Pairing a minibinder with the edge of a DUF982 protein

An exposed β-strand poses a chemical problem: water already satisfies its backbone, so a binder must replace those hydrogen bonds while accommodating the side chains around them. Here the strand, flanked by greasy and charged groups, belonged to a DUF982 domain-containing protein from a Neorhizobium species. All structures and effects on binding were computed, not measured.

Target sequence: MDNPKVATVKVRLPGEGAYRELTSIVDLADALMKEWPFEGSSPARYRARVKCLDAMNGLCGPEDARTAFIAACREAGIDFVSGWSVCLKRRSEF

Starting binder, 94 residues: SLADIDLGWLVNPKADVSVRPVYDEDKERFLLLVLHKGKLHIGVVTLIEDKERNLWHVSVEFLDGSNIDDKDVQRVMTAALQQLVDAIEDYRNQ

A model of the two together, with the target as the first chain:
Amino acid sequence: MDNPKVATVKVRLPGEGAYRELTSIVDLADALMKEWPFEGSSPARYRARVKCLDAMNGLCGPEDARTAFIAACREAGIDFVSGWSVCLKRRSEF
Amino acid sequence: SLADIDLGWLVNPKADVSVRPVYDEDKERFLLLVLHKGKLHIGVVTLIEDKERNLWHVSVEFLDGSNIDDKDVQRVMTAALQQLVDAIEDYRNQ
């Protein structure tokens, strides 16, 4: 599986004093699986985990997973900051 | 220094928008100045380079908390940010 980059999402989990910056699909997936502060059924959390897996497998763009992650944060009432985002072409090969 | 990157305003008179990336030397980051319908919005630009996918992942967080949904404005912002990442790549290849 691949680990695509995403435009930055900052999250502040309950009890933490600072935002954490998430910049890859693995970062989003780790938050959803390992550090999510709520237990129980959560439709947006489930959809976000699926979209992260799809992005790792090349089945959707990483932006789709980022959007789903933001929706999961809204559902859970998690404090987050995400700007307007865009993917741009690189010209350099390195 | 990245401060040597000097980009002009990109203007769409029909949408009443002008956009300019500028470098903030004090905080060592780019800002996106968006003058839209007579109001100035200042966005903090975050750049994530994805060499494996040949992309830049870019986000803009406006300091006033605004969410600019206008597609014509977003098109101008995208063009300005493309000029910015191209200029960064040119700077690095000197």

In the starting model, the binder's fifth strand paired through Asn54, Trp56, Val58 and Val60 with the target's Arg90, Leu88, Val86 and Trp84, respectively. The binder's helix covered the target's Trp84 and Leu88, while its fourth strand and the following loop met the target's N-terminal segment. This design served as the current lead until a variant displaced it.

The first variant combined Ser59→Ala and Glu61→Ala. The serine had only grazed the target, whereas the glutamate had formed a salt bridge with the target's Lys10 and packed on Val81. The pair was computed to be unfavorable and was dropped. Neither alanine made substantial contact. The missing salt bridge was a plausible cause, though the serine's hydroxyl disappeared along with it.

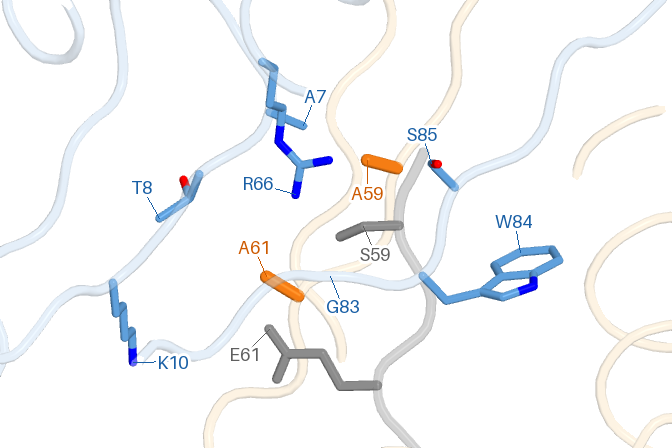
Ser59→Ala and Glu61→Ala near the target's Lys10 and Ser85, with old side chains gray, new ones orange and target residues blue. The close-ups each come from a single predicted structure, whose polar contacts are dashed; the text counts only contacts that most of the models share.

Arg53→Phe altered a loop residue that had rested on the target's Pro4. This change was computed to be favorable, and the variant became the current lead. The phenylalanine packed on both Pro4 and Asp2, and the binder's Leu55, His57 and Ser59 gained contacts with the target's Cys87, Pro62 and Ser85, respectively. Aromatic faces stack well against proline, which may have steadied the loop.

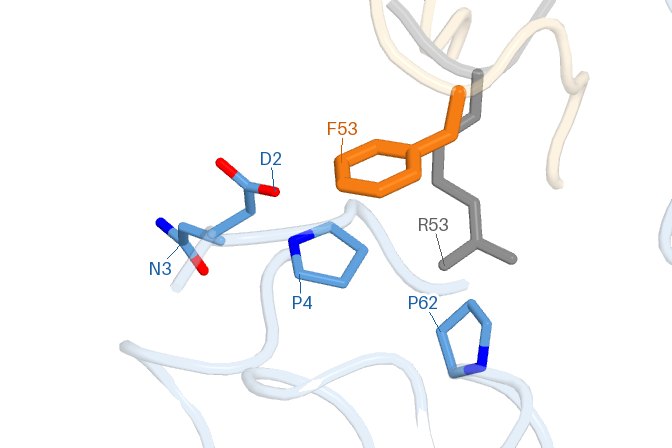
Arg53→Phe beside the target's Asp2, Asn3 and Pro4.

Phe53→His was then tried with Val58→Pro. Phe53 had covered the target's Asp2 and Pro4, and Val58 had paired with its Val86 and packed on Leu88. The result was computed to be strongly unfavorable, with no reliable bound arrangement. Proline has no backbone NH to donate and distorts strands, making it the likelier culprit, although the changes were not separated.

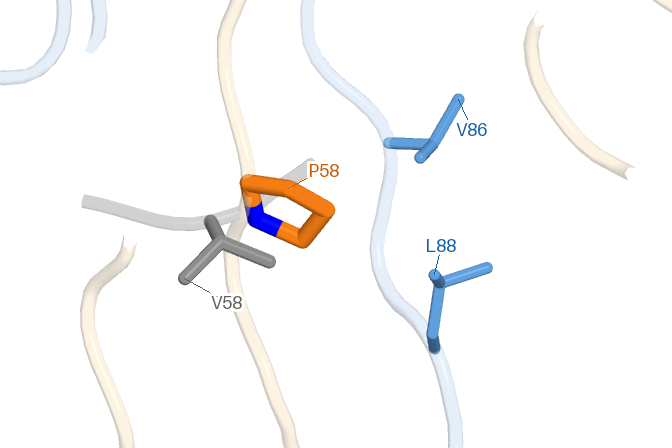
Val58→Pro with the target's Val86 and Leu88.

Phe53→Gly removed the ring lying on the target's Asp2 and Pro4. It was computed to be unfavorable, so phenylalanine stayed. Glycine held no lasting contact, and the binder's Ile48 and Asp50 lost interactions with the target's Lys5. A bare, more flexible loop probably supported this whole corner less well.

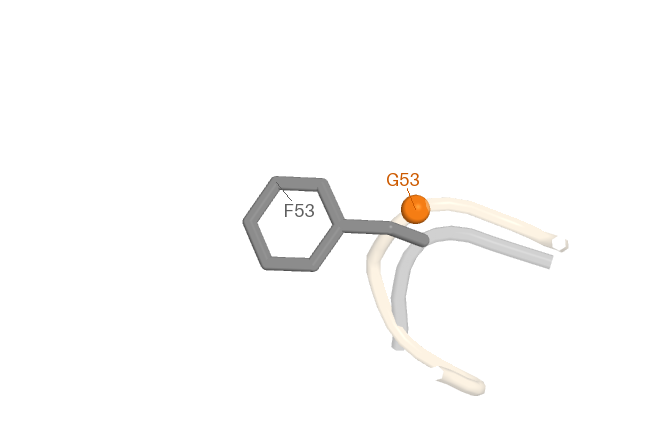
Phe53→Gly, with the old binder laid onto the new pose.

Trp56→Ile changed a strand residue that had paired with the target's Leu88 and packed on Arg90. The computed effect was roughly neutral, and the current lead was kept. Isoleucine preserved both interactions while nearby contacts were reshuffled. A smaller hydrophobic residue suited to strands apparently did the indole's job.

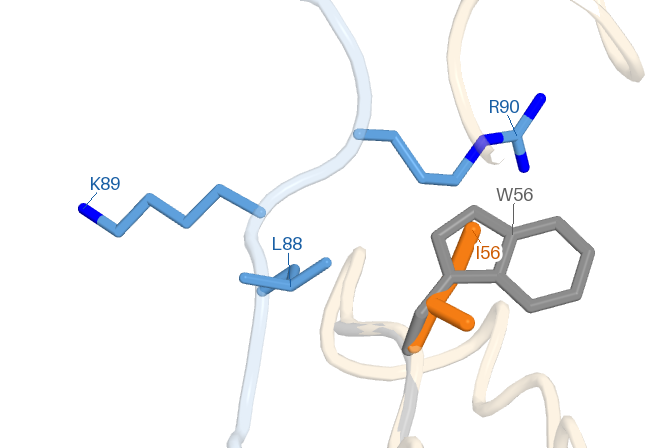
Trp56→Ile beside the target's Leu88, Lys89 and Arg90.

On the helix, Asp86→Glu lengthened an acid that had packed against the target's Arg91 and formed a salt bridge with it. This was computed to make little difference and was not adopted. Glutamate kept the packing and made a hydrogen bond involving backbone, but lacked the salt bridge. With other binder acids nearby, that particular ion pair may have been dispensable.

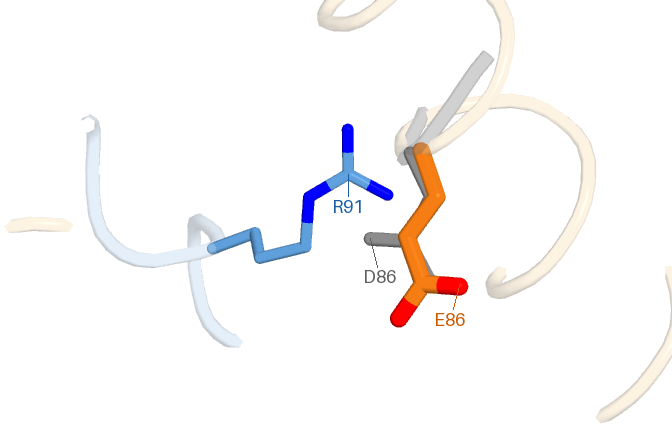
Asp86→Glu next to the target's Arg91.

Met77→Tyr put a ring where methionine had lain against the target's Trp84. Predicted binding was essentially unchanged, and methionine remained. Tyrosine packed on the same tryptophan, suggesting that either side chain could provide the nonpolar cover.

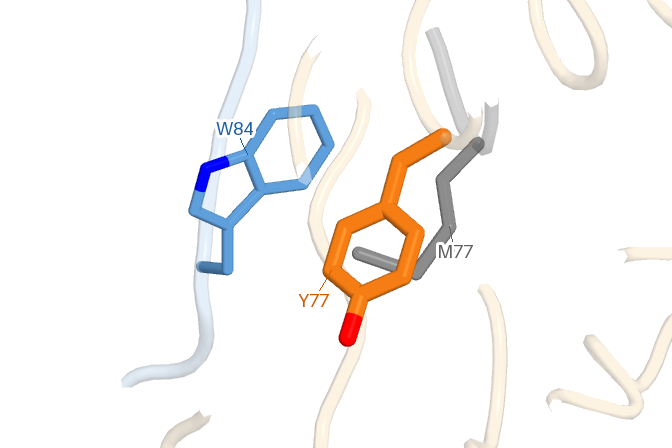
Met77→Tyr against the target's Trp84.

Val60→Ala trimmed a residue that had met the target's Trp84 through both backbone hydrogen bonding and side-chain packing. The computed effect was strongly unfavorable. Alanine retained the backbone pairing but lost the packing, and the binder's distant Asp50 let go of the target's Lys5. Pairing alone was evidently insufficient: valine probably both filled the space beside the indole and favored the extended strand.

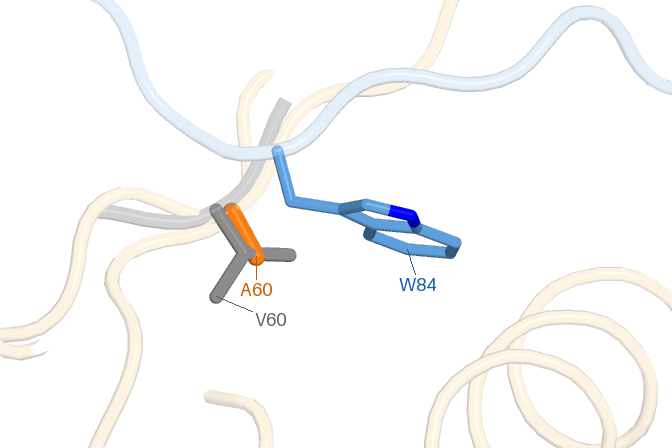
Val60→Ala beside the target's Trp84.

Asn54→Trp and Asp90→Tyr came together. The asparagine had bonded to the target's Arg90 through backbone pairing and a further hydrogen bond, and the aspartate had formed a salt bridge with its Arg91. The combination was computed to be unfavorable. Trp54 kept only the pairing, and Tyr90 packed on the target's Phe94 instead. Trading polar partners for rings seemed a poor match for these arginines, though neither change could be blamed individually.

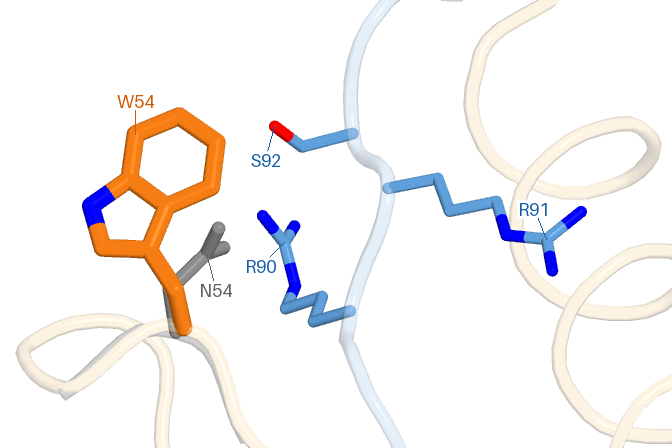
Asn54→Trp near the target's Arg90, Arg91 and Ser92.

Ser59→Thr added a methyl group to a residue that, in the current lead, packed on the target's Ser85. Calculation placed this variant on the unfavorable side. Threonine merely brushed its surroundings, and the binder's His57 lost contact with the target's Pro62. Threonine normally suits strands, so the branch may have fitted this particular spot poorly.

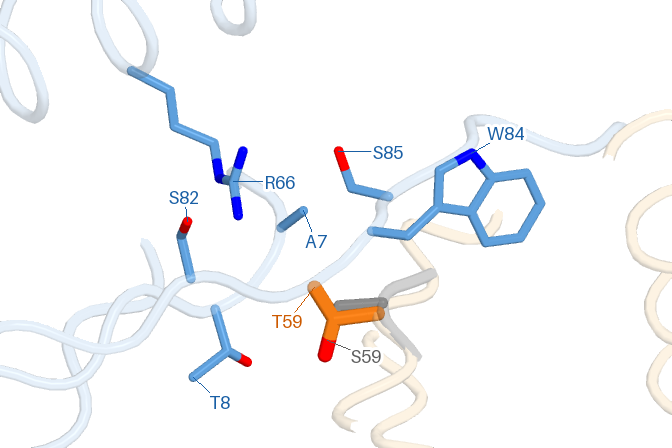
Ser59→Thr among the target's Ala7, Thr8, Arg66 and Ser85.

His57→Lys replaced an imidazole that had hydrogen-bonded to the backbone of the target's Lys5 and packed on Lys5, Val6, Ala7 and Pro62. It was computed to be unfavorable. Lysine only skimmed the target's Val86 and Cys87, and the binder's Ile48 and Asp50 lost contacts with Lys5. The compact ring had probably helped hold the target's N-terminal segment in place, which a flexible chain could not do.

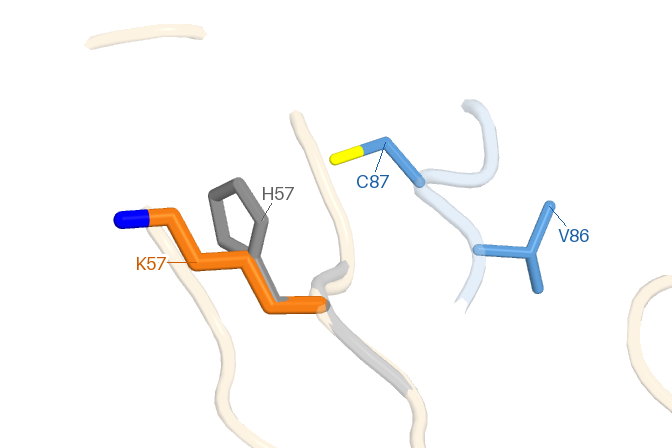
His57→Lys near the target's Val86 and Cys87, with the old binder laid onto the new pose.

Another variant joined Ile48→Asp to Lys51→Tyr. The isoleucine had packed on the target's Lys5 and Thr23, and the lysine on its Arg90. Together they were computed to be unfavorable. Tyrosine still reached Arg90, but aspartate found no stable partner, and the binder's Asp50 separated from Lys5. This pointed, without proof, to the lost hydrophobic side chain at 48. A lysine's nonpolar stem can matter as much as its charge.

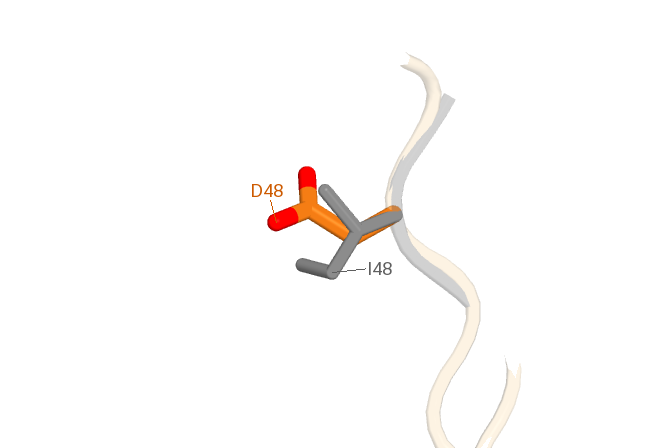
Ile48→Asp, with the old binder laid onto the new pose.

His57→Tyr offered a larger ring in place of the one bonded to the target's Lys5 backbone and nestled against Val6, Ala7 and Pro62. The computed outcome was unfavorable. Tyrosine packed on the target's Ala7, Pro62, Glu63 and Cys87, but gave up Lys5 and Val6. Aromatic character apparently could not substitute for a well-placed hydrogen bond.

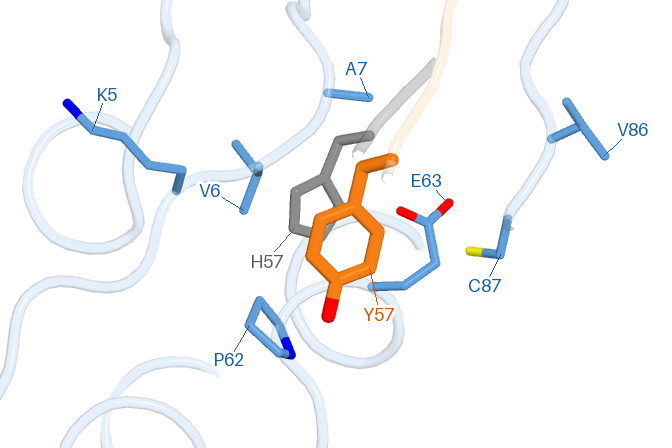
His57→Tyr among the target's Lys5, Ala7, Pro62, Glu63 and Cys87.

His57→Arg exchanged the same link to the target's Lys5 for a long side chain rich in hydrogen-bond donors. This too was computed to be unfavorable, leaving histidine in place. Arginine made only glancing contact with the target's Tyr19, Val86 and Cys87. All the replacements had lost the bond to Lys5, suggesting that the position needed a donor at histidine's particular reach.

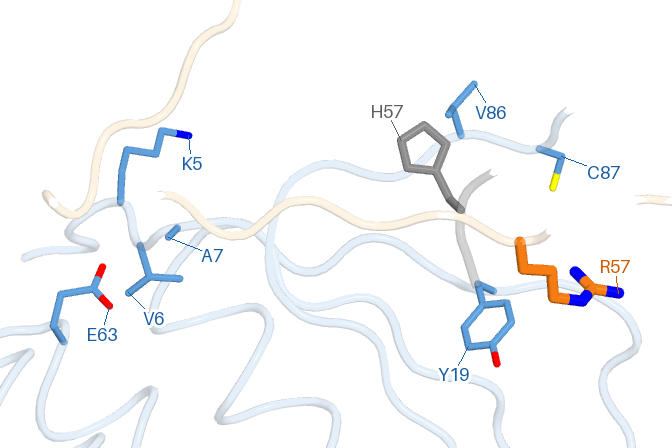
His57→Arg near the target's Lys5, Tyr19, Val86 and Cys87.

Phe53→His returned, this time with Gln82→Glu. The phenylalanine had packed on the target's Asp2 and Pro4, and the glutamine had hydrogen-bonded to its Lys89 backbone. The pair was computed to be favorable and gave the new current lead. His53 kept the packing and added a hydrogen bond to Asp2, while Glu82 lost the Lys89 bond and settled against the target's Leu88. A ring that can also donate suits an aspartate beside a proline, but extra negative charge near the target's basic tail may have helped as well. The result also strengthened the case against the earlier Val58→Pro.

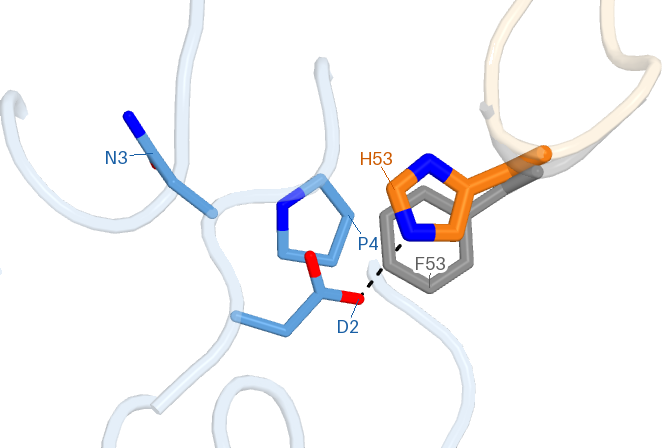
Phe53→His beside the target's Asp2, Asn3 and Pro4.

Thr78→Trp enlarged a helix residue that had lightly touched the target's Trp84, Val86 and Leu88. It was computed to be strongly unfavorable, and no dependable complex emerged. The indole may have been too large for the gap between helix and strand. Light contact need not mean spare room.

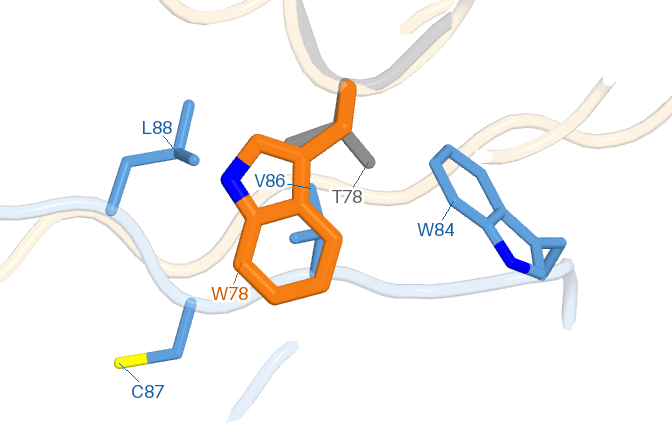
Thr78→Trp near the target's Trp84, Val86 and Leu88, with the variant laid onto the earlier design's pose.

Leu55→Arg changed a strand residue that had packed on the target's Cys87. The computed effect was favorable, and this variant took over as the current lead. Arginine kept Cys87 and extended to the target's Pro62, while the binder's His57 also gained contact with Cys87. No salt bridge appeared for the arginine, so its longer reach was a better-supported explanation than its charge.

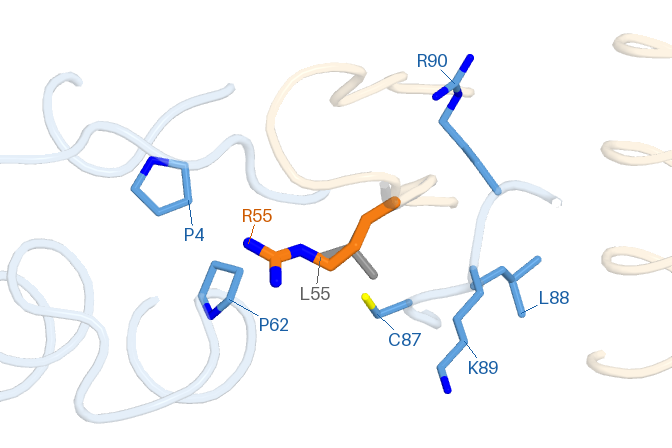
Leu55→Arg beside the target's Pro62 and Cys87.

Ser59→Asp introduced a charge where serine now only grazed the target's Ala7, Thr8, Arg66, Trp84 and Ser85. The change was computed to be strongly unfavorable. Yet aspartate formed a salt bridge with Arg66, hydrogen-bonded to Ser85 and packed on Ala7 and Gly83, so its own contacts did not explain the result. Elsewhere, the binder's Asp50 lost the target's Lys5. As perhaps with threonine, a larger group may have disturbed the fit, here with the added cost of stripping water from a charge.

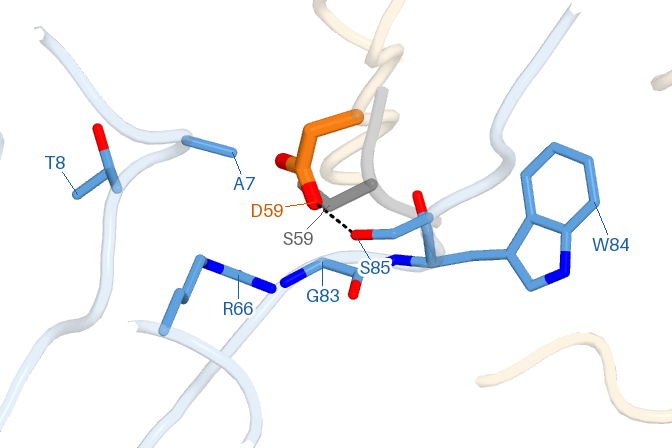
Ser59→Asp among the target's Ala7, Arg66, Gly83 and Ser85.

His53→Asn was combined with Glu82→Gln. The histidine had bonded to the target's Asp2 and packed on Asp2 and Pro4, and the glutamate had lain on its Leu88. This was computed to be strongly unfavorable and was discarded. Gln82 recovered its bond to the target's Lys89, but Asn53 had no persistent contact, and the binder's His57 lost the target's Pro62 and Glu63. Losing the ring fitted the earlier glycine result, although the share due to position 82 remained unknown.

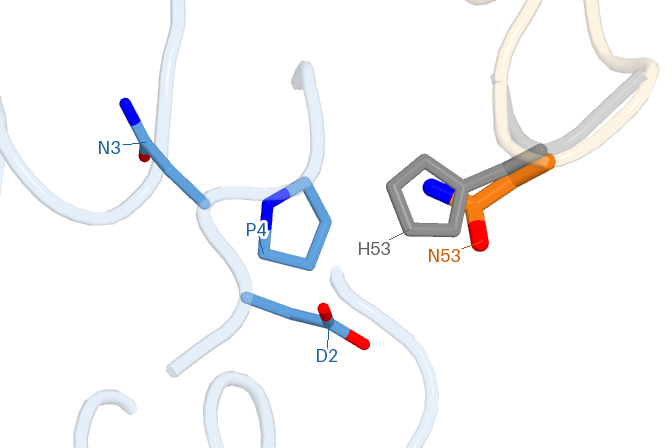
His53→Asn near the target's Asp2, Asn3 and Pro4.

The best design overall therefore carried Arg53→His, Leu55→Arg and Gln82→Glu. Its predicted binding was far more favorable than that of the start, and its interface was modelled with confidence.

Final binder: SLADIDLGWLVNPKADVSVRPVYDEDKERFLLLVLHKGKLHIGVVTLIEDKEHNRWHVSVEFLDGSNIDDKDVQRVMTAALEQLVDAIEDYRNQ

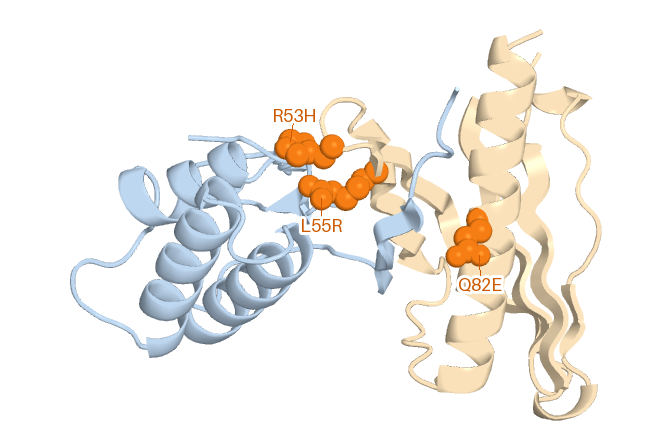
The final complex, with the target pale blue, the binder pale orange and side chains that differ from the start as orange spheres.

For this target, the predictions favored an unbroken strand pairing through binder positions 54, 56, 58 and 60, with valine at 60 against the target's Trp84. They favored histidine at 57 to bond the target's Lys5 backbone, a ring at 53 over its Pro4, arginine at 55 reaching its Pro62, and small residues at 59 and 78, namely serine and threonine. Paired changes gave weaker support to the binder's Ile48, Asn54, Glu61, Glu82 and Asp90, while positions 56, 77 and 86 tolerated the replacements tried. The predictions argued against proline in the pairing strand, added bulk at 78, a branch or charge at 59, and changes that loosened the hold on the target's N-terminal segment, even when they offered a new salt bridge.